Client: My target is a single-strand DNA-binding protein from Herbiconiux: MSTRTITGNLPADPEQITVGSIQITKFRVIENTGDYWRGEWVAHDTPTTHFVEARFELGQNALGSLNKGDAVIVIGAEHTKSWGDDTNRQYGRVLQAHHIGLDLARAKSGTTITTPN

My starting binder is a nanobody: QVQLVESGGGLVQTGDSLRLSCAASGRSLSNYDRGWFRQAPGKERELVAAITNDGFQTYYADFAKGRFTISRDNAKNMLYLRMSSLKPEDTAVYYCAAWDIFGFGSPYNYPLYWGQGTQVTVSS

Co-folded model of the target and the binder:
Amino acid sequence: MSTRTITGNLPADPEQITVGSIQITKFRVIENTGDYWRGEWVAHDTPTTHFVEARFELGQNALGSLNKGDAVIVIGAEHTKSWGDDTNRQYGRVLQAHHIGLDLARAKSGTTITTPN
Amino acid sequence: QVQLVESGGGLVQTGDSLRLSCAASGRSLSNYDRGWFRQAPGKERELVAAITNDGFQTYYADFAKGRFTISRDNAKNMLYLRMSSLKPEDTAVYYCAAWDIFGFGSPYNYPLYWGQGTQVTVSS
């Protein structure tokens, strides 16, 4: 499990799911990536999609505060998640959020920040 | 197979402190979210506290906030619940639990393991 910092925008509103008795807020973060080529930034054709999960109070705050289009900074632990049966197993990377912030470097308008209770 | 065994319950008086432990065997639970539930006679089992696999985030039910502390030691495969300022309404069987959030299955079908429980009785 590795600590990662990512930035990007939400392509859709966060959603909440329940797993056992735990509620998890899920959202995607689209991060445009690229490389410098001859001194110019060249974006990759396919942006990097990060799948983020947030638990407990952080999850509730994200669900109530974040909307489609918001620019965010997420710090968390990345891990591999799997699903399916033994003959058709699927794998994916999930970022378990520790901190979620609005990215003021990329915000174009005012934003509302939910304060902790 | 995973086996969870609670310990540290007993009979105490109002205002006392008590520390519950949960030993896990069969596999390391360092990749599991963990929690404590309780069940009083005639009531449904309710979540008391939860902690993420890496310990970074915790949850407490309203009745536990400020009185109970959940913690874990992944190296020892242990889960703890420190309970202070105990009240008669805290009387219940306490169960430890684990969610395999990294497991094999759909994202919505995480396994849930349970211990057999330890009785806590708080007298007035």
């Amino acid at each position: 499990m590795s600590t990662r910092t990512i930035t990007g925008n939400l392509p859709a509103d966060p959603e909440q799911i329940t797993v056992g008795s735990i509620q998890i807020t899920k959202f995607r973060v689209i991060e445009n990536t690229g490389d410098y080529w001859r001194g110019e930034w060249v974006a990759h054709d396919t942006p990097t999609t990060h799948f983020v999960e947030a638990r407990f109070e952080l999850g509730q705050n994200a669900l109530g505060s974040l909307n489609k289009g918001d620019a965010v900074i997420v710090i968390g632990a990345e891990h591999t998640k799997s699903w399916g049966d033994d003959t058709n197993r699927q794998y994916g990377r999930v970022l378990q959020a520790h901190h979620i912030g609005l990215d003021l470097a990329r915000a174009k308008s005012g934003t509302t920040i939910t304060t902790p209770n | 197979q995973v086996q969870l065994v609670e310990s540290g319950g007993g009979l105490v008086q109002t205002g006392d402190s008590l520390r519950l432990s949960c030993a896990a065997s069969g596999r390391s639970l360092s990749n599991y979210d963990r929690g404590w539930f309780r069940q009083a006679p005639g009531k449904e089992r309710e979540l008391v506290a939860a902690i993420t696999n890496d310990g970074f985030q915790t949850y407490y039910a309203d009745f536990a906030k400020g009185r109970f502390t959940i913690s874990r030691d992944n190296a020892k495969n242990m889960l703890y619940l420190r309970m202070s300022s105990l009240k008669p309404e805290d009387t219940a069987v306490y169960y430890c639990a684990a969610w395999d959030i990294f497991g094999f299955g759909s994202p919505y079908n995480y396994p849930l393991y349970w211990g057999q429980g330890t009785q806590v009785t708080v007298s007035s």

Where does it sit?

Consultant: On a face made mostly of strands, including target His98 and His99, with target Arg55 and Phe56 in an adjoining loop. Numbering is sequential along each chain, and the binder has its own Phe56. All structures and binding outcomes here are computed, not measured.

Client: What's the binding verdict on Tyr59Phe?

Consultant: Indifferent: no real change is predicted. This CDR2 residue rests against target Phe56 with either ring, so the hydroxyl seems dispensable. The starting design remains the incumbent, the best so far and the basis of the next variant.

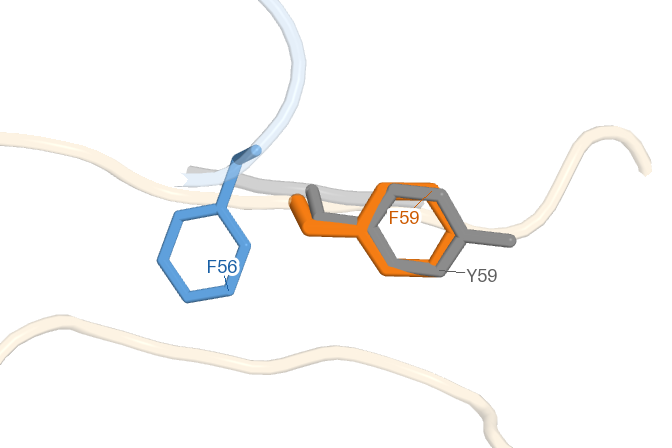
Tyr59Phe beside target Phe56, with the old side chain gray, the new one orange and the target blue. The close-ups each come from a single predicted structure, whose polar contacts are dashed; a bond that most other predictions lack is treated as absent in the text.

Client: How should Tyr59Arg/Ile101Pro rank against the incumbent?

Consultant: Below it in predicted binding. Binder Tyr59 lies against target Phe56, and Ile101 in CDR3 against target Arg55, but the variant cannot be placed reliably. Arginine may be a poor replacement for a ring, or proline may distort the loop; the two effects can't be separated.

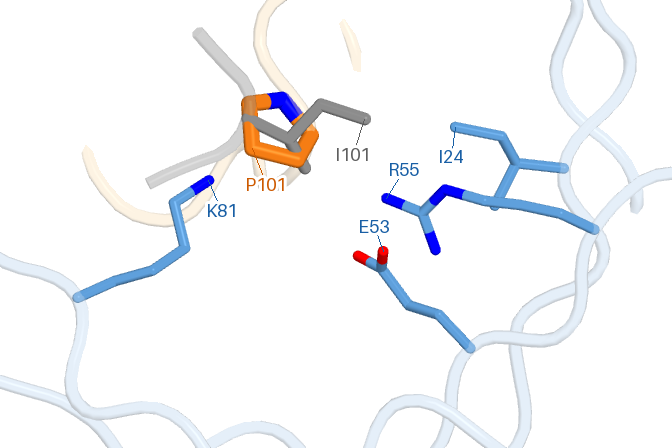
Ile101Pro, with target Ile24, Glu53, Arg55 and Lys81.

Client: What would you expect from Ala50His/Tyr110Arg?

Consultant: Expect much weaker binding. The small Ala50 in CDR2 fits against target Phe56, while Tyr110 in CDR3 has no consistent partner. Histidine might crowd that fit, but the variant has no dependable modelled position, and the arginine could also be responsible.

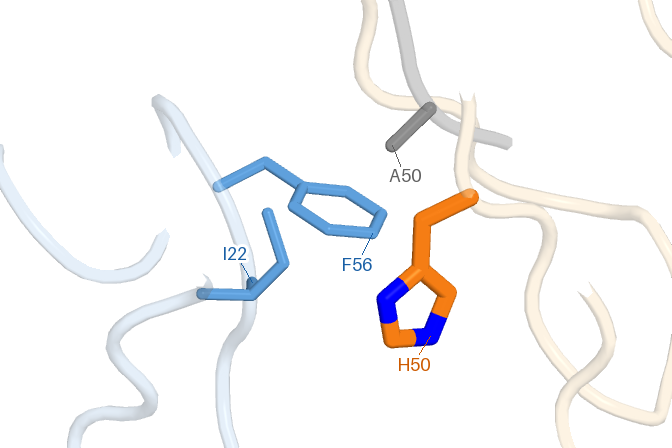
Ala50His, with target Ile22 and Phe56.

Client: Does Phe56Tyr/Leu112Met give the target a stronger partner?

Consultant: Yes, a stronger one by prediction, and it becomes the incumbent. Binder Tyr56 in CDR2 keeps the ring's contact with target His98 and His99 and adds a hydrogen bond to His99. Neither side chain at CDR3 position 112 touches the target consistently, so the new hydroxyl is the likelier explanation, though it isn't tested alone.

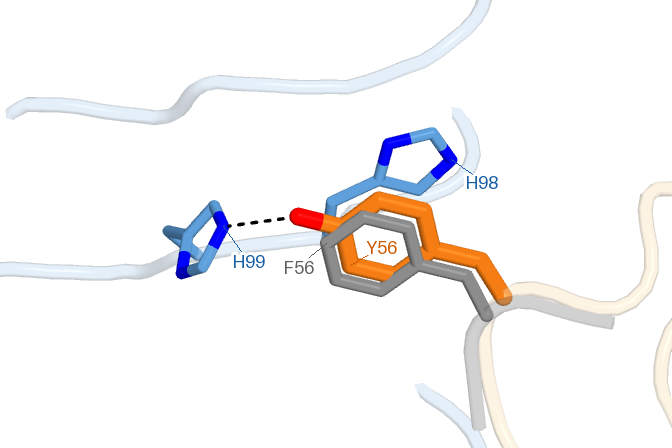
Phe56Tyr, with target His98 and His99.

Client: What's the verdict on Gln57His?

Consultant: Favorable: stronger predicted binding, so it is carried forward. Glutamine at this CDR2 position touches target Phe56 and Leu58. Histidine keeps both, lies against target His98 and hydrogen-bonds to its backbone. This lone substitution earns the credit, perhaps because a flat, polar ring fills the space better than a flexible chain.

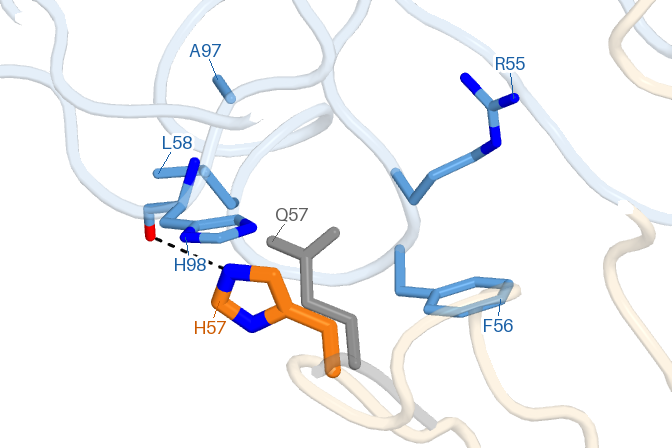
Gln57His, with target Phe56, Leu58 and His98.

Client: Where does Asp100Gly/Pro107Asn rank?

Consultant: Level with the incumbent in predicted binding, so it isn't kept. Neither original CDR3 residue has a regular partner, nor does Gly100, but Asn107 reaches target Trp83. The binder shifts, its Ile101 gaining target Val19, Ile24 and Lys81 while its Trp99 loses a hydrogen bond to the Val19 backbone and its Phe102 leaves target His79. Gains and losses may cancel.

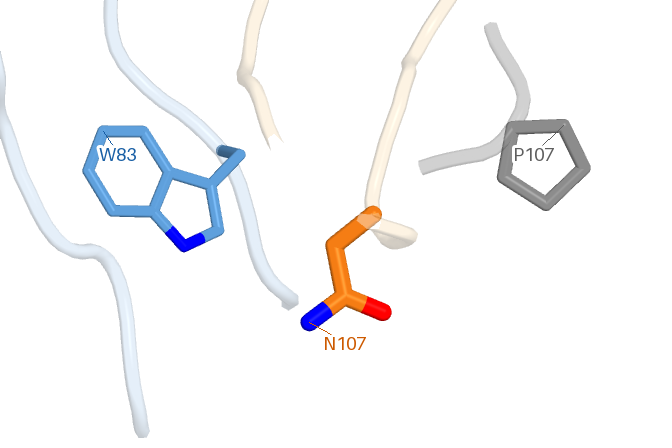
Pro107Asn near target Trp83, with the old binder laid onto the new pose.

Client: What should I expect with Tyr56Pro/Gly105Arg?

Consultant: Much weaker binding is predicted, with no reliable placement on the target. Proline removes the ring and hydroxyl that engage target His98 and His99, and may bend CDR2. In CDR3, arginine adds bulk and charge where Gly105 only grazes target Ser82 and Trp83. Either could be disruptive.

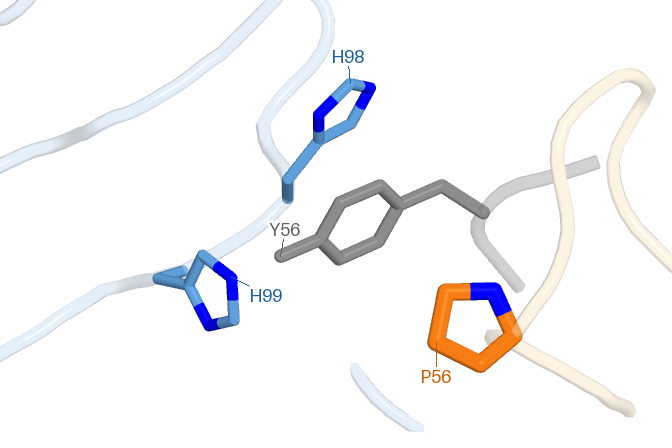
Tyr56Pro, with target His98 and His99.

Client: Would Phe104Glu/Tyr110Phe make a stronger partner?

Consultant: No, an equivalent one as modelled, and the incumbent stays. In its CDR3, Phe104 forms a backbone hydrogen bond with target Ser82, while Tyr110 now touches target Val19, Ile24 and Lys81 and hydrogen-bonds to Glu53. Glu104 merely brushes the target, and Phe110 makes no lasting contact. The contacts don't explain why these losses cost so little.

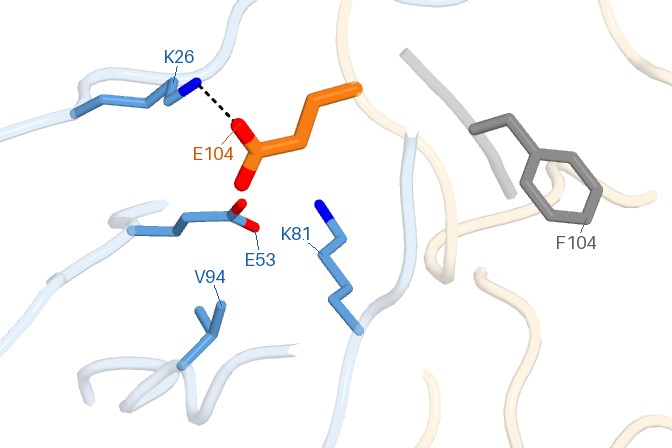
Phe104Glu, with target Lys26, Glu53, Lys81 and Val94, the old binder overlaid on the new pose.

Client: What's the binding verdict on Asp33Gln/Phe102Leu?

Consultant: Unfavorable: far weaker predicted binding. Asp33 in CDR1 forms a salt bridge with target Arg55; glutamine still hydrogen-bonds there but lacks the charge. In CDR3, position 102 trades target His79 and Thr80 for Val19, and the binder shifts, drawing its Tyr108 off target Ile17. The lost charge pair is a plausible cause, but so is the lost ring.

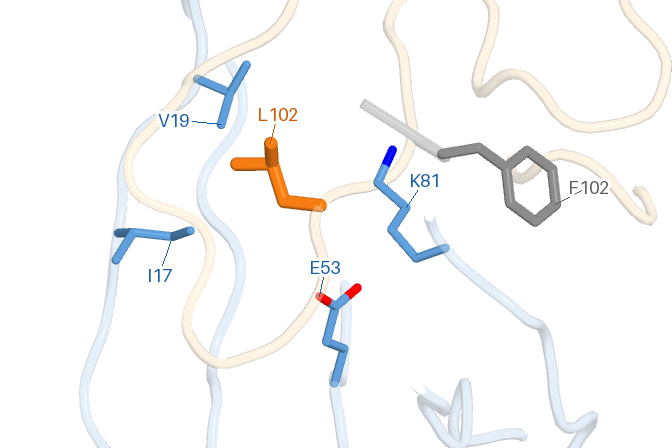
Phe102Leu, with target Ile17, Val19, Glu53 and Lys81, the old binder overlaid on the new pose.

Client: How does Pro107Asn/Pro111Ile rank against the incumbent?

Consultant: Far above it in predicted binding, and both substitutions are kept. Neither CDR3 proline holds the target steadily, nor does Asn107, and Ile111 only grazes target Val19. However, the binder resettles: its framework Phe37 and Leu47 meet target Ile22, and its Asp33 adds packing against target Arg55, while some contacts lapse, including binder His57 with target Phe56.

Replacing the prolines may let the loop adopt a better-fitting shape. Pro107Asn brings no gain alongside Asp100Gly, which hints at Pro111Ile or the combination without settling it.

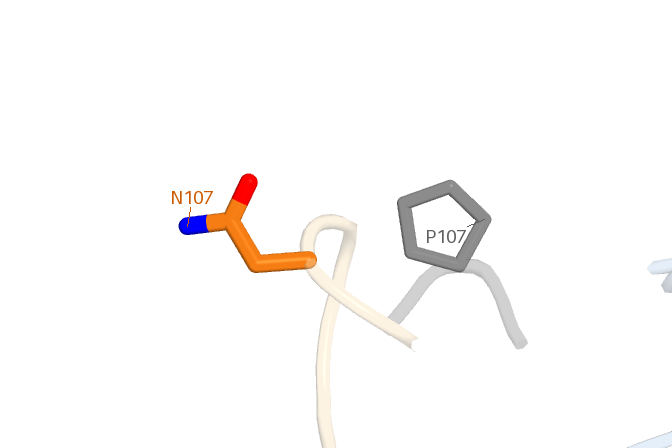
Pro107Asn, with the old binder laid onto the new pose and no target residue near enough to draw.

Client: What would you expect from His57Phe/Tyr59Trp?

Consultant: Expect roughly unchanged binding, leaving the incumbent in place. Binder Phe57 loses the hydrogen bond to the target His98 backbone but still touches target Leu58 and His98, and adds Phe56. Binder Trp59 covers target Phe56 as tyrosine does. Extra packing may offset the missing bond.

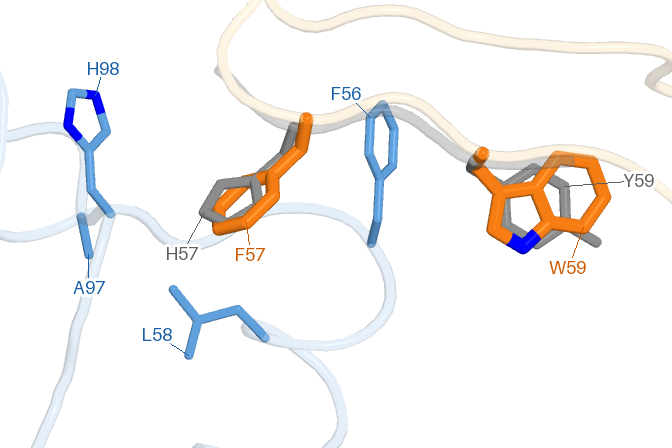
His57Phe/Tyr59Trp, with target Phe56, Leu58, Ala97 and His98.

Client: Is His57Gln/Asp100Gly a stronger partner?

Consultant: No, it is predicted to be weaker. Binder Gln57 touches target Phe56 but gives up Leu58 and His98. The incumbent's Asp100, although near the like-charged target Glu53, now forms salt bridges with target Arg55 and Lys81, which glycine loses. Both substitutions may hurt: one reverses an earlier gain, and the other removes charge pairs absent when Asp100Gly is first tried.

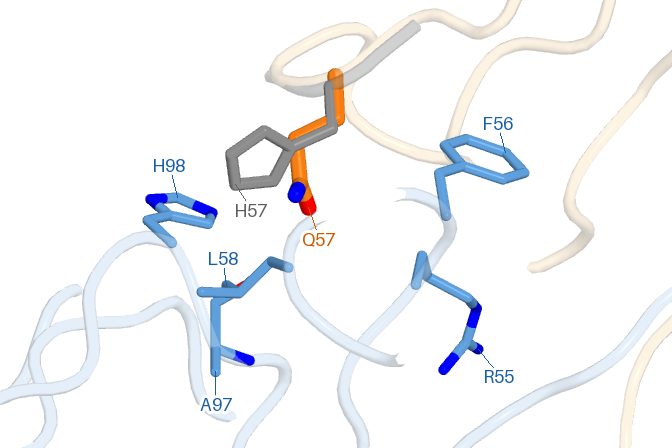
His57Gln, with target Phe56, Leu58 and His98.

Client: And the verdict on Ile51Val/Tyr110Ser?

Consultant: Indifferent: computed binding is about the same, so neither is adopted. Both side chains at CDR2 position 51 just skim target Phe56, and binder Ser110 touches target Val19 as tyrosine does. Neither position seems to need its bulk, even though binder Trp99 loses target Val19 and binder Phe104 loses target Gly92.

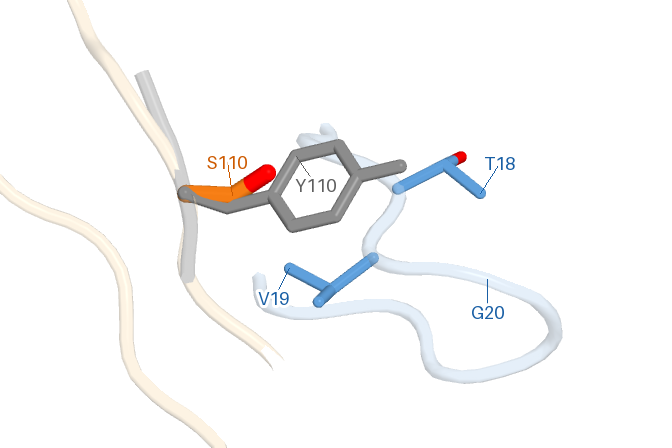
Tyr110Ser, with target Thr18, Val19 and Gly20.

Client: Where would you rank Tyr56Gln/Phe104Gln?

Consultant: Below the incumbent in predicted binding. Binder Gln56 retains target His98 but loses both packing and hydrogen bonding with His99. Binder Phe104 now nestles against target Phe51, Trp83 and Gly92, whereas glutamine reaches only Trp83. Flexible amides probably cover these aromatic patches less well, though each substitution's share is unknown.

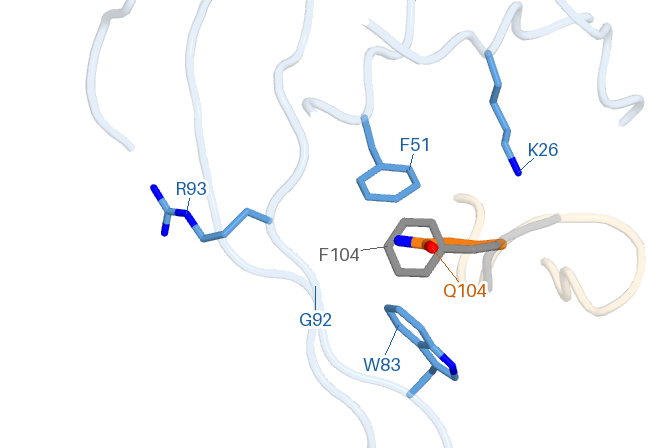
Phe104Gln, with target Phe51, Trp83 and Gly92.

Client: What should I expect from Tyr56His/His57Val?

Consultant: Expect far weaker binding. Binder His56 touches target His98 but no longer reaches His99. Binder Val57 meets target Phe56 instead of Leu58 and His98, and the backbone hydrogen bond is gone. Shortening both neighbours plausibly loosens CDR2's hold on that strand.

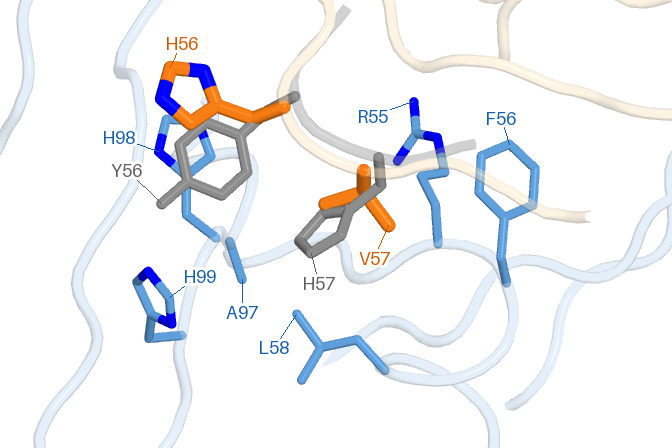
Tyr56His/His57Val, with target Phe56, Leu58, His98 and His99.

Client: Which design is best overall?

Consultant: The one carrying Phe56Tyr/Gln57His/Pro107Asn/Pro111Ile/Leu112Met, with a confidently modelled interface and far stronger predicted binding than the start: QVQLVESGGGLVQTGDSLRLSCAASGRSLSNYDRGWFRQAPGKERELVAAITNDGYHTYYADFAKGRFTISRDNAKNMLYLRMSSLKPEDTAVYYCAAWDIFGFGSNYNYIMYWGQGTQVTVSS

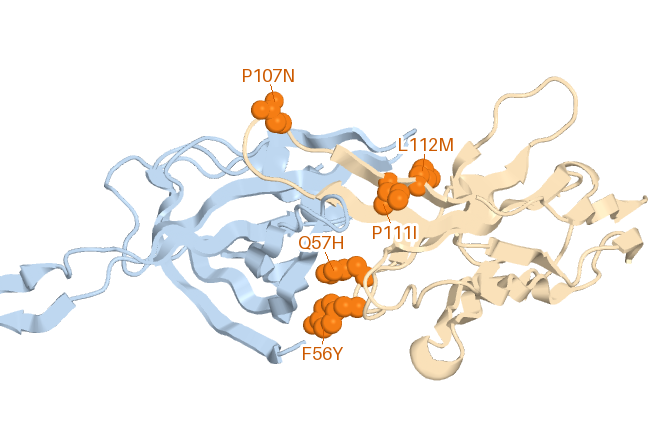
The final complex, with the target pale blue, the binder pale orange and side chains that differ from the start as orange spheres.

Client: So what does this target want from a binder?

Consultant: The predictions favor rings in CDR2: tyrosine at 56 to reach target His99, histidine or possibly phenylalanine at 57 against target Leu58 and His98, and an aromatic at 59 over target Phe56. They also favor acidic binder residues at 33 and 100, facing target Arg55 and, for 100, Lys81. In the preferred fit, binder Phe102 and Phe104 meet target Trp83, while binder Phe37, Leu47 and Trp99 gather around target Ile22. That fit comes with asparagine and isoleucine replacing the CDR3 prolines at 107 and 111.

They argue against shortening binder residues 56 and 57, removing those salt bridges, or giving up CDR3 rings that lie on aromatic patches. Bulk at binder position 50 and new prolines or arginines at the sites tried also warrant caution. Most of this rests on paired substitutions, so the overall pattern is firmer than any rule for a single position.